Side-chain swaps in a minibinder against a helix-turn-helix transcriptional regulator

The target is a helix-turn-helix transcriptional regulator from Bacilli, or possibly one domain of it. The site is a largely helical surface of aromatic, aliphatic and charged side chains, bordered by a basic loop.

Target sequence: MVLKKLEKIRKESGKTFQDVANNAGLTKEFYWMIEKGKRKLSYENAVRIALVFGKEPDDIFLESELTKTEFTDGKEIVK

Starting binder, 70 residues: QSEEDRMDRAIIARILKLGLRKFRRDPRKNRRNIRLTERLLRGVRAGVPLEEVFPNDTTLEAIGDFAMAQ

Structure prediction before any mutation:
């Protein structure tokens, strides 16, 4: 599910995926997955992204969009 | 089919390639995941509609998490 508030803020600021990723210290792919709702993010990265827009994490992200644990261990991904 | 779709495909292909590189570190363990990821990458490159390549988000999310994990 796309993070609609984040997408709106980025587009209104005129920033690309690359622009936000660069300023937040993330890869474009990592940021893209966050905005498209395909990856939850740590609070630290939420702070980094919010800072790009001069905002705080609570202004952009729901608590449900943040991860409490960061990690998978390479389990098999068979459909 | 727009410019946004083309950009999404490029990013997805990159994620799949990163996953493949990591799965290929242990090809015996990851044989099924390699085959799956290669098939997905072929579909993306061939222009198959993304909703057909990924009928839900779980496969791409899992590959992306694996590819980007430390």
């Amino acid at each position: 599910m796309v993070l609609k508030k984040l997408e709106k803020i980025r587009k209104e600021s005129g920033k690309t995926f690359q622009d936000v990723a660069n300023n937040a210290g993330l890869t474009k792919e990592f940021y893209w997955m966050i905005e498209k709702g395909k990856r939850k993010l740590s609070y630290e990265n939420a702070v980094r992204i919010a800072l790009v827009f001069g905002k705080e994490p609570d202004d952009i992200f729901l608590e449900s969009e943040l991860t409490k644990t960061e990690f998978t261990d390479g389990k098999e991904i068979v459909k | 089919q727009s410019e946004e779709d083309r950009m999404d495909r490029a990013i997805i292909a990159r994620i799949l390639k990163l996953g493949l590189r990591k799965f290929r570190r242990d090809p015996r363990k990851n044989r099924r995941n390699i085959r799956l990821t290669e098939r997905l990458l072929r579909g993306v490159r061939a222009g198959v509609p993304l909703e057909e390549v990924f009928p839900n988000d779980t496969t791409l999310e899992a590959i992306g998490d694996f590819a980007m994990a430390q």

All structures and outcomes described here are computed predictions, and none is an experimental measurement. At the start, binder helix 1 lies against target Glu29, Trp32 and Met33, helix 2 meets the target's C-terminal tail around Ile77, and helix 3 reaches both regions as well as target loop residues Lys38 and Arg39. Each mutant is made from, and compared with, the best design so far, called the incumbent.

1. Variant Ala62Gln is predicted to behave as a binder equivalent to the incumbent. Ala62, in helix 3, rests against target Ile77. Glutamine keeps that contact and adds packing and a backbone hydrogen bond with target Val78, whose backbone also bonds to binder Thr59. Binder Asp57 and Leu60, however, lose their contacts with target Lys38. Gains and losses may cancel, and the swap is not kept.

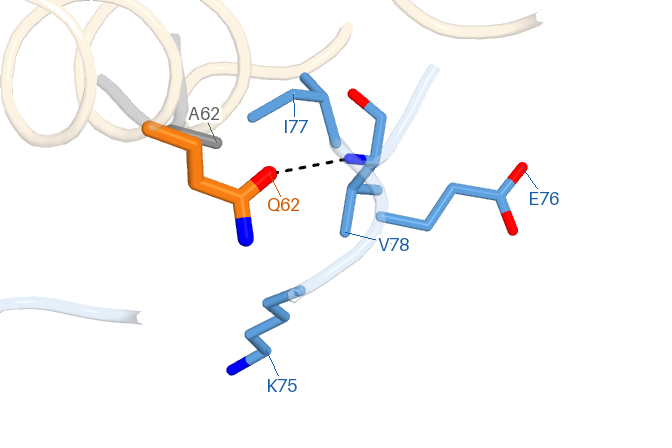
Ala62Gln, with the old side chain in gray, the new one in orange and target Lys75, Glu76, Ile77 and Val78 in blue. Throughout, dashed lines are the polar contacts of just the one model drawn; the discussion ignores those that don't recur across predictions.

2. Asp8Glu is expected to render the binder less potent at binding the target. Asp8, in helix 1, lies against target Trp32 and hydrogen-bonds to it, whereas the mutant cannot be placed on the target with confidence. Since the charge is conserved, the extra methylene probably spoils the hydrogen-bond geometry. Aspartate stays.

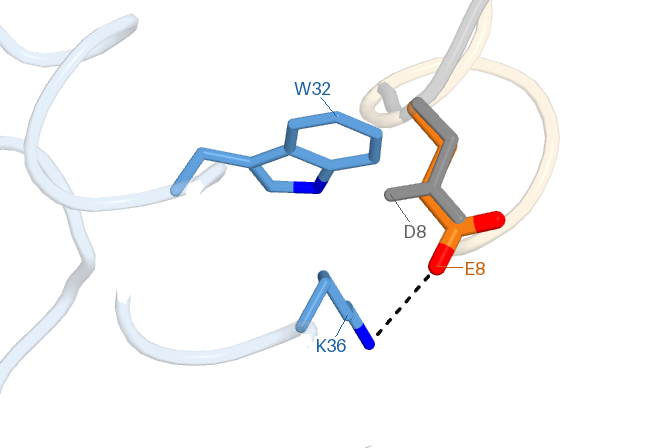
Asp8Glu beside target Trp32 and Lys36.

3. It seems that Ile15Leu is unfavorable to predicted binding. Ile15, in helix 1, fits against target Glu29, Trp32 and Met33, and no reliable complex emerges with leucine. The two residues match in size and hydrophobicity, which suggests that the β-branched shape matters. The swap is dropped.

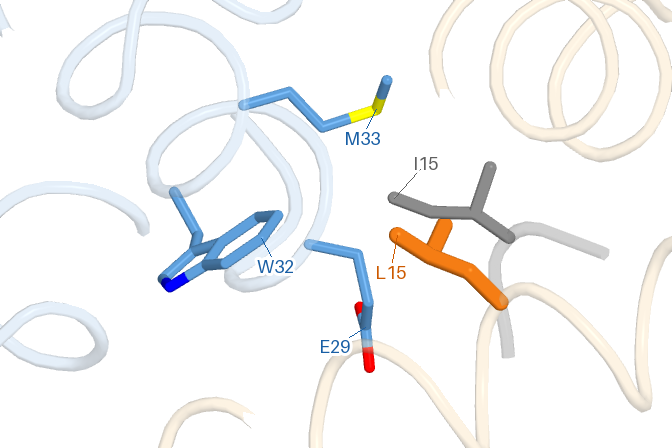
Ile15Leu beside target Glu29, Trp32 and Met33.

4. All told, the Leu36Ala variant is modelled to bind about as well as the incumbent. Leu36, in helix 2, touches target Ile77 and Lys79, while alanine makes no lasting contact. The leucine's packing against the tail apparently contributes little, and the incumbent stands.

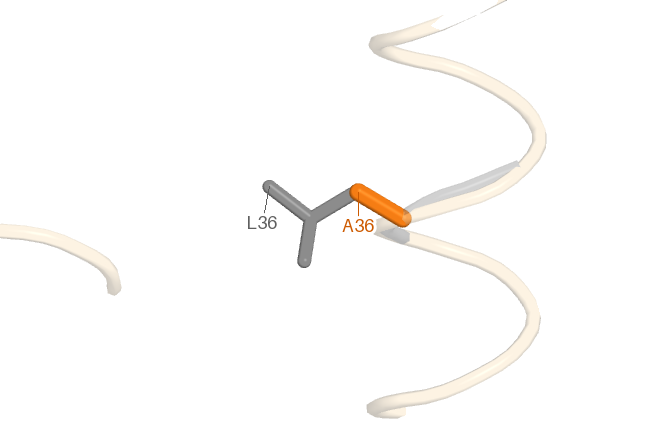
Leu36Ala, with the old binder laid onto the new pose and no target residue near enough to draw.

5. Variant Ile15Glu behaves as a compromised binder in the prediction. Isoleucine's contacts with target Glu29, Trp32 and Met33 give way to an uncertain placement. A carboxylate would plausibly be poorly solvated here and repelled by Glu29, although the leucine result suggests that a change of shape is enough to do harm. Ile15 is retained.

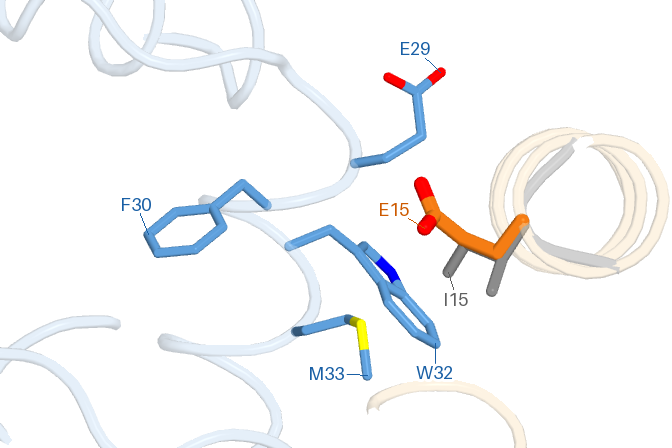
Ile15Glu laid onto the earlier design's pose, with target Glu29, Phe30, Trp32 and Met33.

6. Thr59Ile is computed to leave the binder about equally potent at binding the target. Thr59, in helix 3, only grazes target Ile77 and Lys79, and isoleucine grazes Ile77 alone. Binder Leu36 gains a contact with target Val78. Position 59 seems too peripheral for added hydrophobicity to count, and the swap is not adopted.

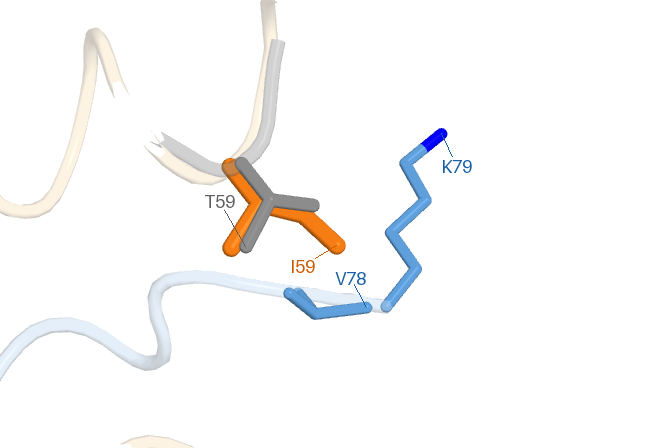
Thr59Ile near target Val78 and Lys79.

7. Placed in the incumbent, Ile15Tyr appears unfavorable to modelled binding. The mutant has no dependable binding mode. A phenol ring is probably too bulky for the space that isoleucine fills among target Glu29, Trp32 and Met33. The incumbent is unchanged.

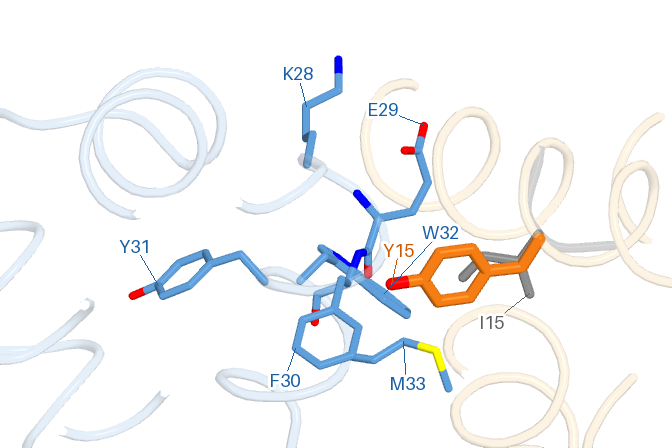
Ile15Tyr laid onto the earlier design's pose, with target residues Lys28 through Met33.

8. Overall, the Met68Ala variant is predicted to bind the target more weakly. Met68, in helix 3, extends across target Glu29, Phe30 and Met33, and with alanine the docking becomes uncertain. A flexible thioether suits such aromatic and aliphatic neighbors, and a methyl group presumably cannot reach them. Methionine stays.

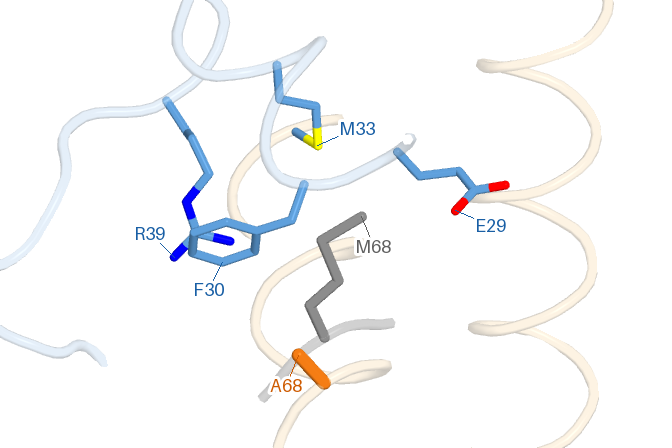
Met68Ala with target Glu29, Phe30, Met33 and Arg39.

9. Variant Ile15Asp is modelled as a compromised binder. No trustworthy arrangement replaces isoleucine's fit against target Glu29, Trp32 and Met33. Aspartate is short, charged and a poor helix former, so it likely offers neither the shape nor the nonpolar surface needed. The swap is discarded.

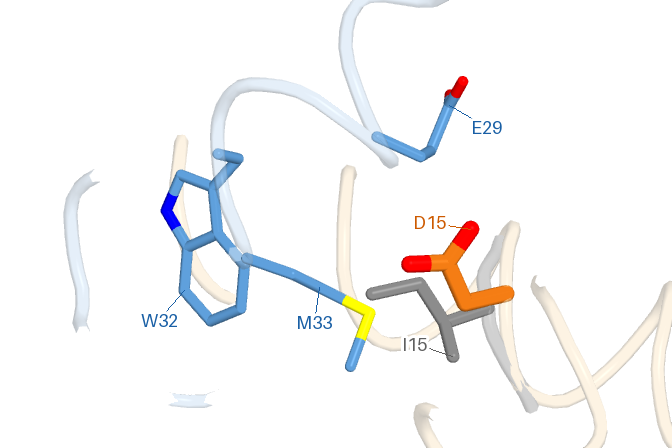
Ile15Asp laid onto the earlier design's pose, with target Glu29, Trp32 and Met33.

10. Gly64Gln is predicted to render the binder more potent at binding the target. Gly64, in helix 3, scarcely reaches target Met33 and Arg39, whereas glutamine lies against target Phe30 and hydrogen-bonds to Arg39. Binder Glu61 gains a salt bridge to Arg39, binder Leu60 trades target Trp32 and Lys38 for Met33, and binder Ile15 loses contact with Trp32. Glutamine seems to fill a gap while supplying a polar partner, and replacing glycine may also steady the helix. This mutant becomes the incumbent.

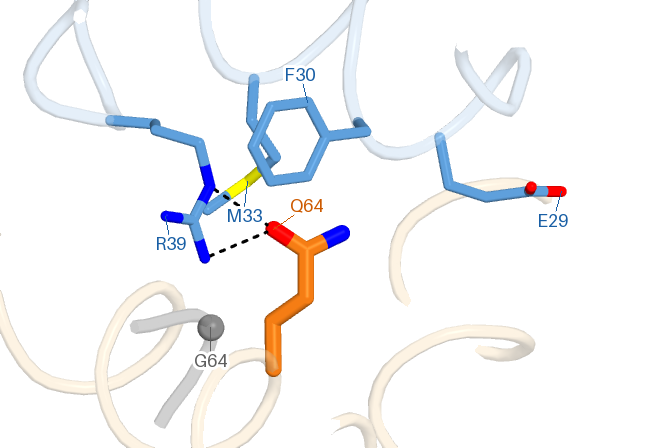
Gly64Gln with target Glu29, Phe30, Met33 and Arg39.

11. It seems that Ile15Tyr, now placed alongside Gln64, is strongly unfavorable to predicted binding. In this incumbent Ile15 contacts target Glu29 and Met33, and tyrosine again leaves the complex poorly defined. Losing the Trp32 contact has apparently made no room for a ring. Isoleucine is kept.

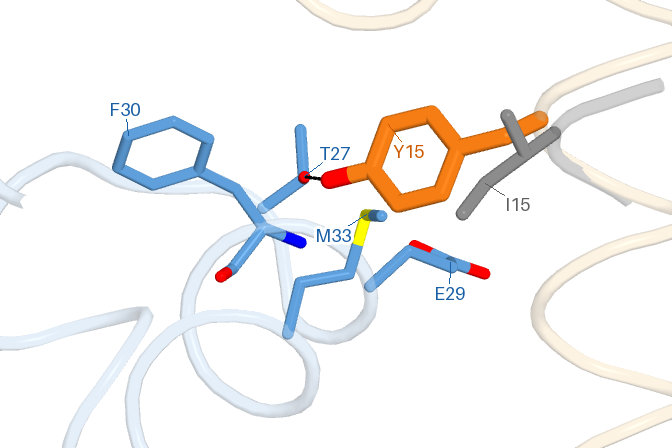
Ile15Tyr with target Thr27, Glu29, Phe30 and Met33.

12. All told, the Asn33Leu variant is expected to bind far more weakly. Binder Asn33, in helix 2, only brushes target Glu76 and Ile77 in the incumbent, yet the mutant finds no convincing position on the target. Such light contacts do not explain so large a loss. Asparagine remains.

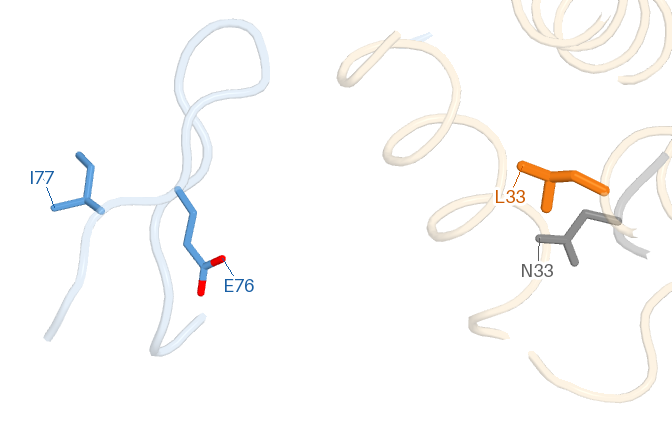
Asn33Leu near target Glu76 and Ile77.

13. Variant Leu36Tyr behaves as an improved binder in the prediction. Leu36 now only skims target Ile77 and Val78, while tyrosine settles against Val78. Given that alanine made little difference earlier, the larger ring may supply useful packing that neither smaller residue provides. The swap is carried forward with Gly64Gln.

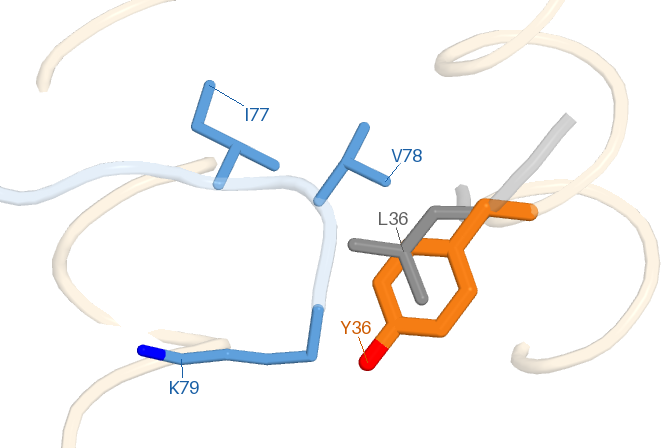
Leu36Tyr beside target Ile77, Val78 and Lys79.

14. Asn30His is computed to make the binder less potent at binding the target. Neither residue at this helix 2 position touches the target consistently, so the contacts leave the result unexplained. The swap is not kept.

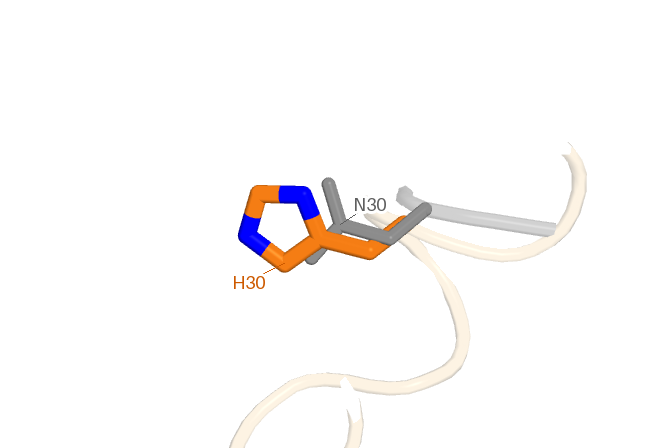
Asn30His, with no target residue near enough to draw.

15. Met7Glu, when placed in the incumbent, seems favorable to predicted binding. Both side chains at this helix 1 position lean on target Phe17, so the contacts do not account for the gain. Glutamate may preserve the packing through its methylenes while its charge complements the site's lysines. The swap joins the incumbent.

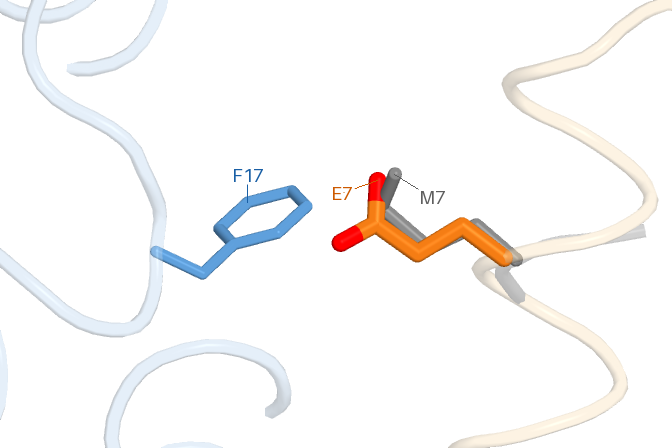
Met7Glu beside target Phe17.

16. On balance, the Gln64Met variant is modelled to bind more weakly. Methionine touches target Met33 but gives up glutamine's contact with target Phe30 and its hydrogen bond to Arg39. Binder Ile15 regains target Trp32, while binder Leu60 and Met68 lose Met33 and Phe30, respectively. Since glutamine outperforms both glycine and the similarly sized methionine, its amide probably matters beyond filling space. Gln64 stays.

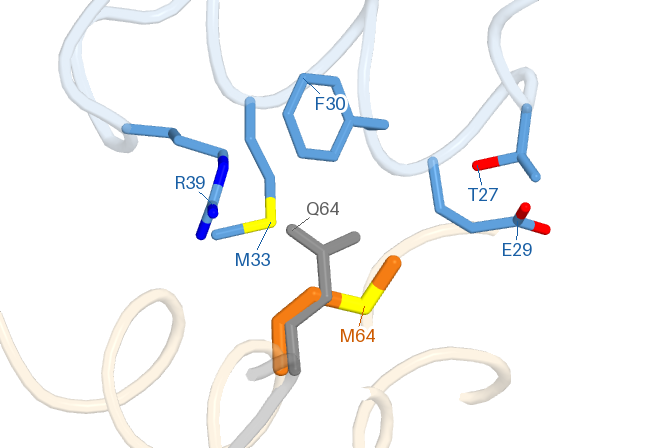
Gln64Met with target Thr27, Glu29, Phe30, Met33 and Arg39.

The best design overall is Met7Glu/Leu36Tyr/Gly64Gln. Its predicted binding is far better than that of the start, and its interface is modelled with moderate confidence.

Final sequence: QSEEDREDRAIIARILKLGLRKFRRDPRKNRRNIRYTERLLRGVRAGVPLEEVFPNDTTLEAIQDFAMAQ

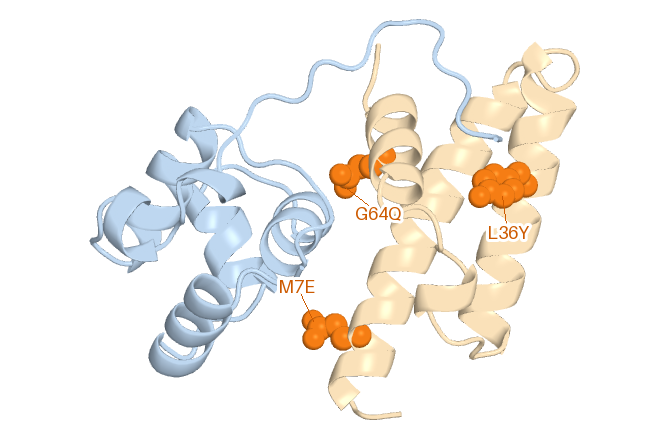
The whole final complex, with the target in pale blue, the binder in pale orange and the side chains changed by Met7Glu/Leu36Tyr/Gly64Gln as orange spheres.

The predictions favor a binder whose helices 1 and 3 cover target Glu29, Phe30, Trp32 and Met33 with closely fitted, mostly nonpolar side chains, flanked by acidic ones. On helix 1, they favor isoleucine at position 15, a short aspartate at 8 against target Trp32 and Lys36, and glutamate over methionine at 7, beside target Phe17. Binder Ile11, Ile12 and Arg14 add packing and Glu4 pairs with target Lys11 and Lys36, though none of these is tested by a swap.

On helix 3, they favor a long side chain such as methionine at 68 against target Phe30, and glutamine at 64 to engage both Phe30 and Arg39. The untested binder residues Glu61 and Asp65 form salt bridges with that arginine, and Leu60 covers target Met33. Helix 2 makes no firm contact in the final model, yet tyrosine at 36 and asparagine at 30 and 33 are preferred to the alternatives tried. Extra contact with the target's tail through position 62 brings no predicted benefit. The changes to avoid are altering the shape, size or charge of Ile15, lengthening Asp8, truncating Met68 and removing the amide of Gln64.